User: The target is the cyanophage baseplate Pam3 plug gp18 domain-containing protein from Azospirillum baldaniorum.

Target sequence: MAEFEIPTIPAAQRMTITLGGTIYQLAIDWNGAASCWVLDITDQGGLGLVQGVPLVTGVNLLEQVGYLLIGGARAEILVQSDNNPDLVPSYETLGSTGHLYFTTP

Starting nanobody, numbered sequentially along the chain: EVQLVESGGGQVETGGSLRLSCQASGSVSSILAVAWFRQRPGKEREFVATIHYIGDSTTYGSSVKGRFTISRDNAKSTVYLQMNSLKPEDTAVYYCYAKTRYGSSWGQGTQVTVSS

Computed backbone of the complex, before any changes:
């Protein structure tokens, strides 16, 4: 299993990132009504792989696209917080104590 | 660990320009993203701009988009914030922030004052 952190900051952000050897566009935004950060992932062709998925702990954020292979492998995106891995990142803690991880088998 | 030192703050007239610098030292190869935040008097800290080091992807706060530009110089381990068309509302302490593989770091801040 390989695991590395997708770098985040406590603000709305856009990044182009390589996951499993393939380039994706990530967008992270704050949903004030739901009081959570949300993730969008788009491939280079403009296909939305993940749209509006809350950055919450305890689940694979790629679960709804469970048949999708990233870089030819089954992968997960997980959210964890320092010292309390079940704590959902708040507006201020994303990037500092709240982390977004990409993992492959 | 990474240490951040901001510079380039000062006083400028409305419509003027300033360039802030955030110089990183220590484990600079661990830096993944750098951002600028600011805190206006009596207000909460707000996001200004960020650059993610992979792909040099940038994001701007709505109040500064089109006027501010974030950039970096890897050889100098420095991130810049070019601030043009400055307004009195831009008066604030500006903080540099770095996200690293091992955590995050804040600079001490630099004061920007825009006079009318």

All structures and binding outcomes here are predictions from modeled interfaces, not measurements.

What happens when the binder takes Gly55Gln in CDR2 together with Ser104Val in CDR3?

Model: Predicted affinity increases greatly, and this design becomes the parent. Gly55 has no steady contact, whereas glutamine reaches the target's Pro7, Met15 and Thr16. Ser104 only grazes the target's Gly95 and Ser96, while valine rests against Ser96. The binder's framework Phe47 also picks up target Ile9. Filling unused space probably helps, though this design cannot separate the two mutations.

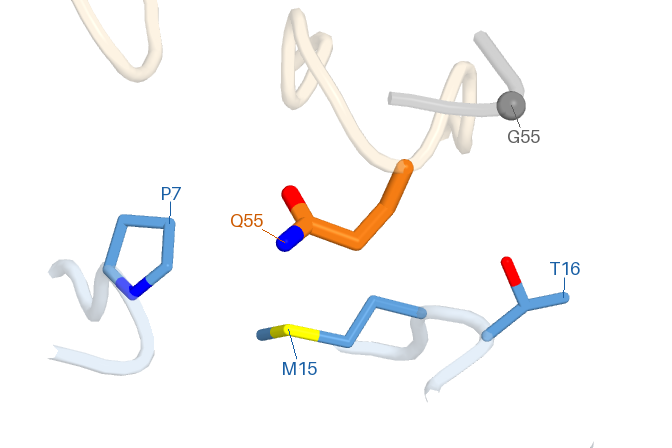
Gly55Gln beside target Pro7, Met15 and Thr16, with the old side chain gray, the new one orange and the target's residues blue. Throughout, dashed lines are the polar contacts of just the one model drawn; only those that persist from model to model count as bonds in the text.

User: What about His52Tyr in CDR2?

Model: It comes out ahead in the prediction and is carried forward. Like histidine, tyrosine lies against the target's Pro7 and Met15 and hydrogen-bonds to Gln13. It gives up the packing against Gln13 and a hydrogen bond to the Pro7 backbone, and binder Thr59 loses its bond to the backbone of target Arg14. The contacts alone don't explain the gain, but the larger ring may cover the nonpolar proline and methionine better.

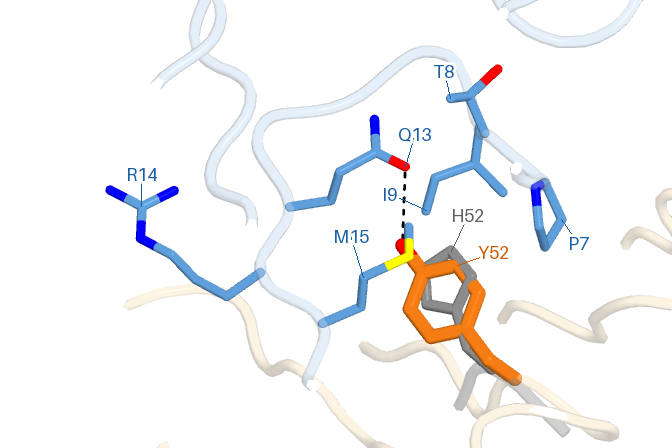
His52Tyr with target Pro7, Gln13 and Met15.

User: And Tyr52Pro combined with Lys99Ser in CDR3?

Model: The calculation strongly disfavors the pair, so the parent stays. Tyr52's contacts disappear, as do those of Lys99, which forms a salt bridge with the target's Glu5, hydrogen-bonds to its His99 and Gly95 backbone, and leans on Pro7 and Gly95. The nanobody adopts a different pose, with Pro52 brushing target Leu49 and Ser99 hydrogen-bonding to target Asp43. Either mutation, or both, could be responsible.

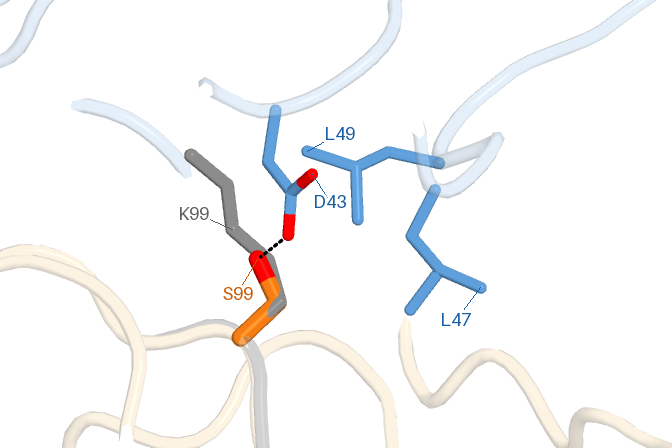
Lys99Ser near target Asp43, Leu47 and Leu49, with the old binder laid onto the new pose.

User: How does the binder fare with Gln55Gly and Val104Gly?

Model: Predicted affinity decreases sharply. In the parent, Gln55 sits against the target's Pro7 and Ile17, and Val104 against Ser96. Gly55 makes no lasting contact, and Gly104 just skims Gly95 and Ser96. Binder Ser57 and Thr59 also lose their packing against target Met15 and Gln13, respectively, although binder Ile54 gains target Phe4. Removing both side chains probably leaves gaps and loosens the loops.

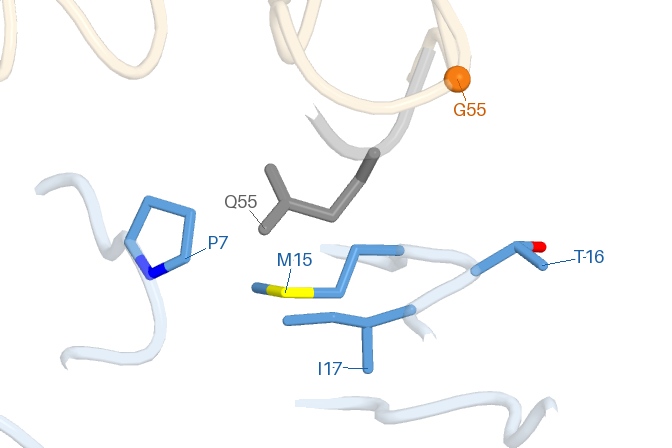
Gln55Gly with target Pro7, Met15, Thr16 and Ile17.

User: What does Lys99Arg do?

Model: It falls far behind in the prediction, with no reliable placement on the target. Arginine keeps the positive charge, so charge alone seems insufficient. Lysine's compact amino group may fit among the target's Glu5, Gly95 and His99 in a way that the broad, flat guanidinium cannot.

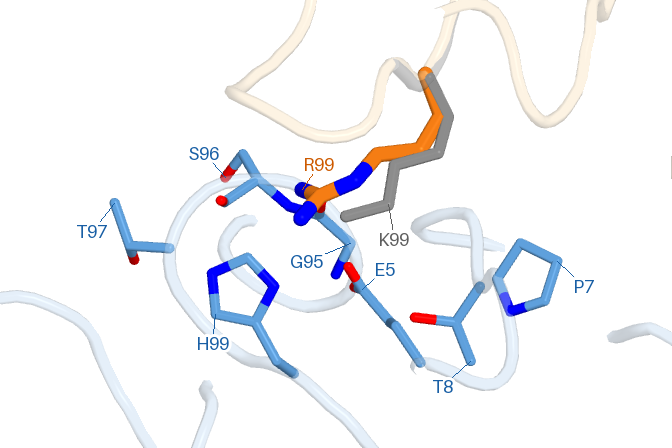
Lys99Arg laid onto the parent's pose, near target Glu5, Pro7, Gly95 and His99.

User: And Thr50Arg in CDR2?

Model: This is heavily disfavored by the calculation, and no convincing complex emerges. The binder's Thr50 sits against the target's Ile9. A long, charged side chain probably has too little room beside that hydrophobic residue.

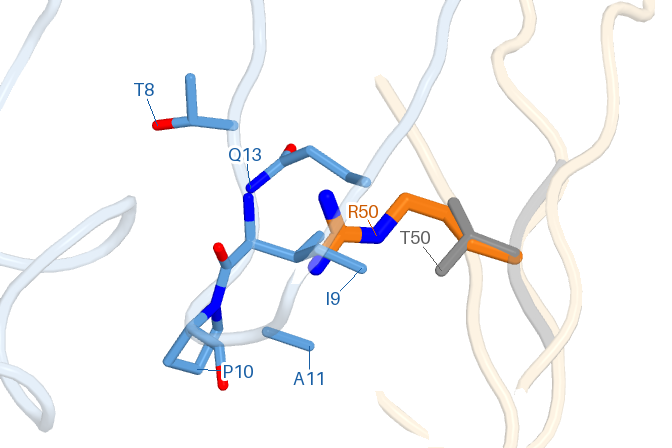
Thr50Arg laid onto the parent's pose, near target Ile9, Pro10, Ala11 and Gln13.

User: What is the result of Lys99Gly?

Model: A large decrease in predicted affinity, with the binding pose left uncertain. Glycine has nothing to replace the salt bridge to target Glu5 or the hydrogen bonds to target Gly95 and His99. Together with the arginine design, this suggests that the binder's lysine is an anchor.

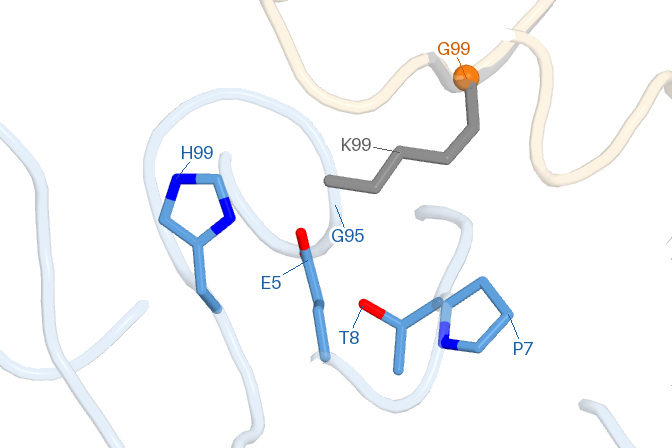
Lys99Gly laid onto the parent's pose, near target Glu5, Pro7, Gly95 and His99.

User: How about Thr50Met?

Model: The design comes out far behind in the prediction and has no dependable pose. Methionine is hydrophobic, which should suit the target's Ile9, yet it fares like arginine. Both are longer than threonine, so size is the likelier problem.

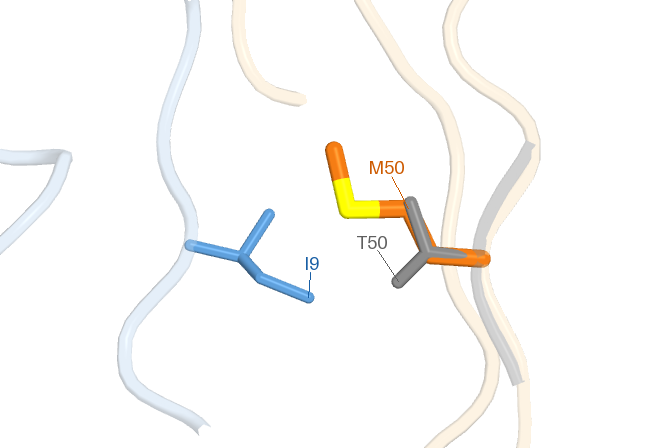
Thr50Met laid onto the parent's pose, beside target Ile9.

User: What happens with Leu32Phe in CDR1?

Model: Predicted affinity decreases substantially. Phenylalanine touches the target's Pro7 just as leucine does, but binder Gln55 loses Pro7 and picks up target Thr16. Several binder side chains gather around this proline, and the bulkier ring may disturb how they share it.

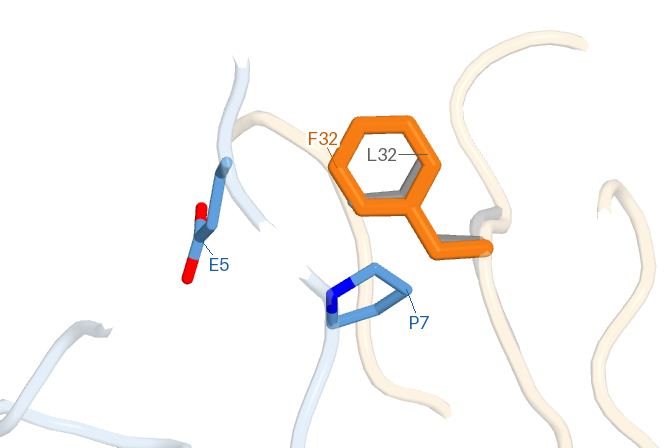
Leu32Phe with target Glu5 and Pro7.

User: And Thr59Phe in CDR2?

Model: The calculation favors it, making this design the new parent. Threonine and phenylalanine both contact the target's Gln13 and Arg14, so the partners are unchanged. A plausible reading is that the flat ring covers more of their nonpolar portions.

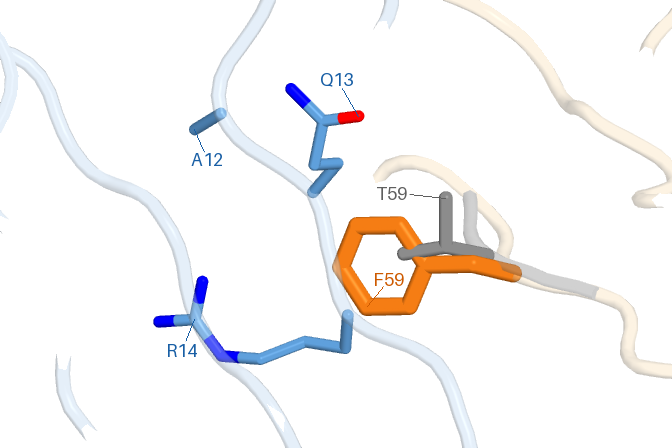
Thr59Phe with target Ala12, Gln13 and Arg14.

User: What does Val104Pro do in CDR3?

Model: It comes out behind in the prediction, and valine stays. Proline still meets the target's Ser96, so no lost contact accounts for the result. Its restricted backbone and missing amide hydrogen may suit this end of the loop less well.

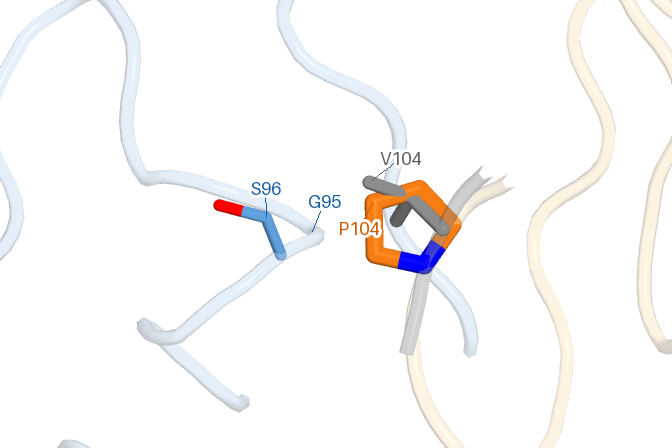
Val104Pro with target Gly95 and Ser96.

User: How does Tyr52Arg fare?

Model: Predicted affinity decreases by a wide margin. Arginine keeps the contact with target Met15 and the hydrogen bond to Gln13, but trades packing against Pro7 for a bond to its backbone. Meanwhile binder Gln55 loses target Pro7 and Ile17, and binder Ser57 loses its hydrogen bond to the backbone of target Thr16. The aromatic ring appears to support the seating of CDR2 in a way that a flexible, charged chain does not.

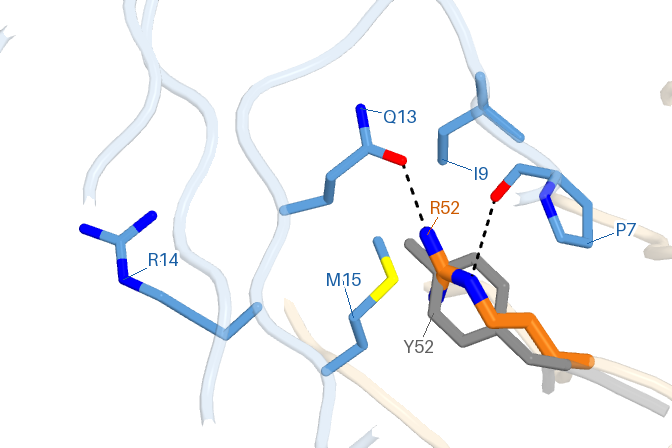
Tyr52Arg with target Pro7, Gln13, Arg14 and Met15.

User: What about Val104Ser?

Model: Predicted affinity is essentially unchanged, and the parent keeps valine. Serine also rests against the target's Ser96, so a small polar side chain seems to serve as well as a hydrophobic one. Because this restores the starting residue at little cost, Gly55Gln probably supplies most of the first design's gain, though the surrounding sequence now differs.

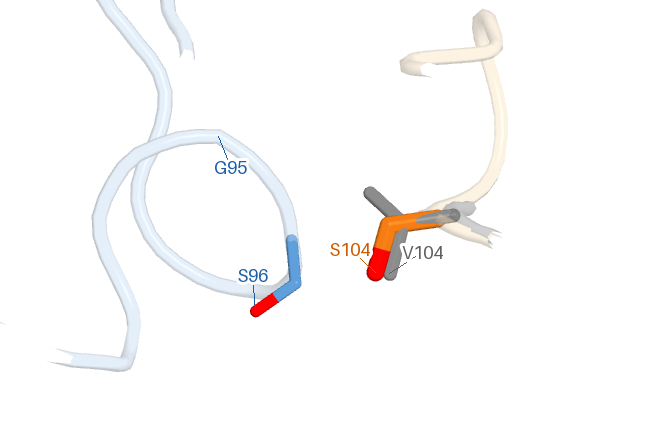
Val104Ser with target Gly95 and Ser96.

User: And Gln55Asp?

Model: It is strongly disfavored by the calculation. Glutamine reaches the target's Pro7 and Ile17, whereas aspartate only brushes Thr16. Binder Tyr52 loses target Pro7, and binder Ser57 loses its bond to the Thr16 backbone, although Phe59 gains target Ala12. Aspartate is probably too short, and its charge a poor match for this nonpolar patch.

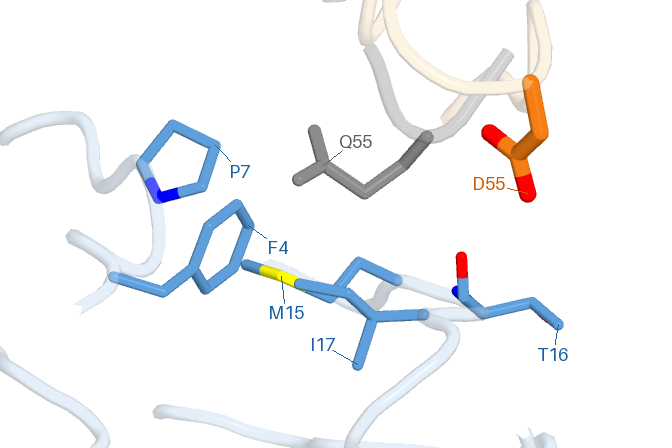
Gln55Asp with target Pro7, Met15, Thr16 and Ile17.

User: What happens with Tyr97Gly and Lys99His, both in the binder's CDR3?

Model: The pair lands far behind in the prediction, with no trustworthy pose. Glycine removes the ring that lies against the target's Ile9 and Pro10. Histidine is shorter than lysine and mostly neutral, so it is unlikely to preserve the salt bridge with target Glu5. Other replacements of Lys99 are damaging alone, so Tyr97's own contribution remains unknown.

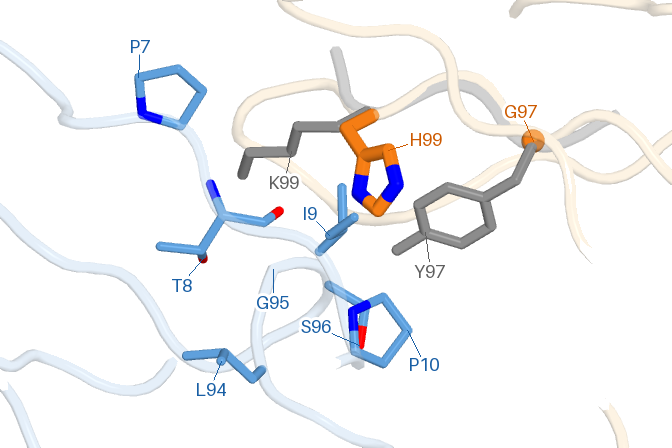
Tyr97Gly and Lys99His laid onto the parent's pose, near target Pro7, Ile9, Pro10 and Gly95.

User: And Phe59Leu?

Model: Predicted affinity decreases steeply. Leucine still touches the target's Gln13 and Arg14, but the rest of CDR2 loses contacts: Tyr52 with target Pro7, Gln55 with Ile17, and Ser57 with the Thr16 backbone. Hydrophobicity alone seems insufficient, and phenylalanine's flat shape may seat the loop better than either leucine or threonine.

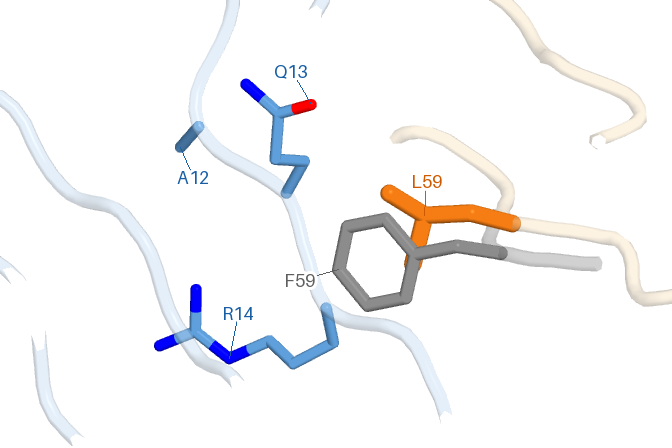
Phe59Leu with target Ala12, Gln13 and Arg14.

User: Which design is best overall?

Model: The one carrying His52Tyr, Gly55Gln, Thr59Phe and Ser104Val. It comes out far ahead of the start in the prediction, with a confidently modeled interface.

Its sequence is: EVQLVESGGGQVETGGSLRLSCQASGSVSSILAVAWFRQRPGKEREFVATIYYIQDSTFYGSSVKGRFTISRDNAKSTVYLQMNSLKPEDTAVYYCYAKTRYGVSWGQGTQVTVSS

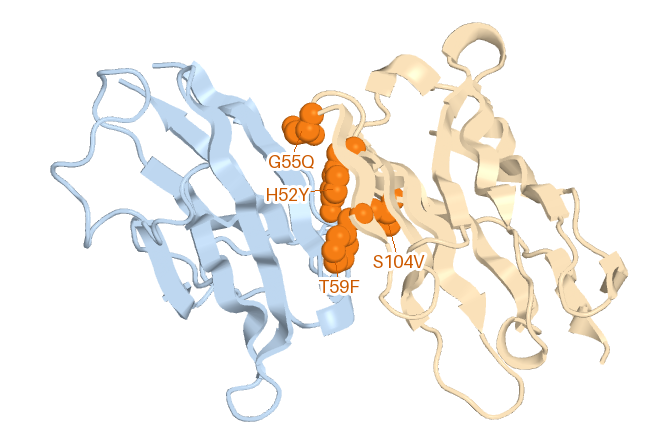
The whole final complex, with the target pale blue, the binder pale orange and the side chains that differ from the start as orange spheres.

User: What does this target want from a binder?

Model: The predictions favor a close fit along the target's stretch from Glu5 to Ile17, plus its loop around Gly95. In CDR3, they favor lysine at binder position 99, linking target Glu5, Gly95 and His99. In CDR2, they favor tyrosine at 52 against Pro7 and Met15, a long, neutral glutamine at 55 reaching Pro7 and Ile17, and phenylalanine at 59 over Gln13 and Arg14.

Binder Thr50 beside target Ile9 and binder Leu32 beside target Pro7 appear best kept at their present size. The binder's Phe37, Phe47 and Tyr97 cover target Ile9 through Ala11, and its Ser57 bonds to the Thr16 backbone, though none of these is tested alone. Binder position 104 accepts valine or serine.

The predictions argue against replacing Lys99, even with arginine, and against long side chains at 50, phenylalanine at 32, arginine at 52, glycine or aspartate at 55, leucine at 59 and proline at 104. Keeping a residue's own contacts is not enough, since several disfavored mutations do so while their neighbors lose touch with the target.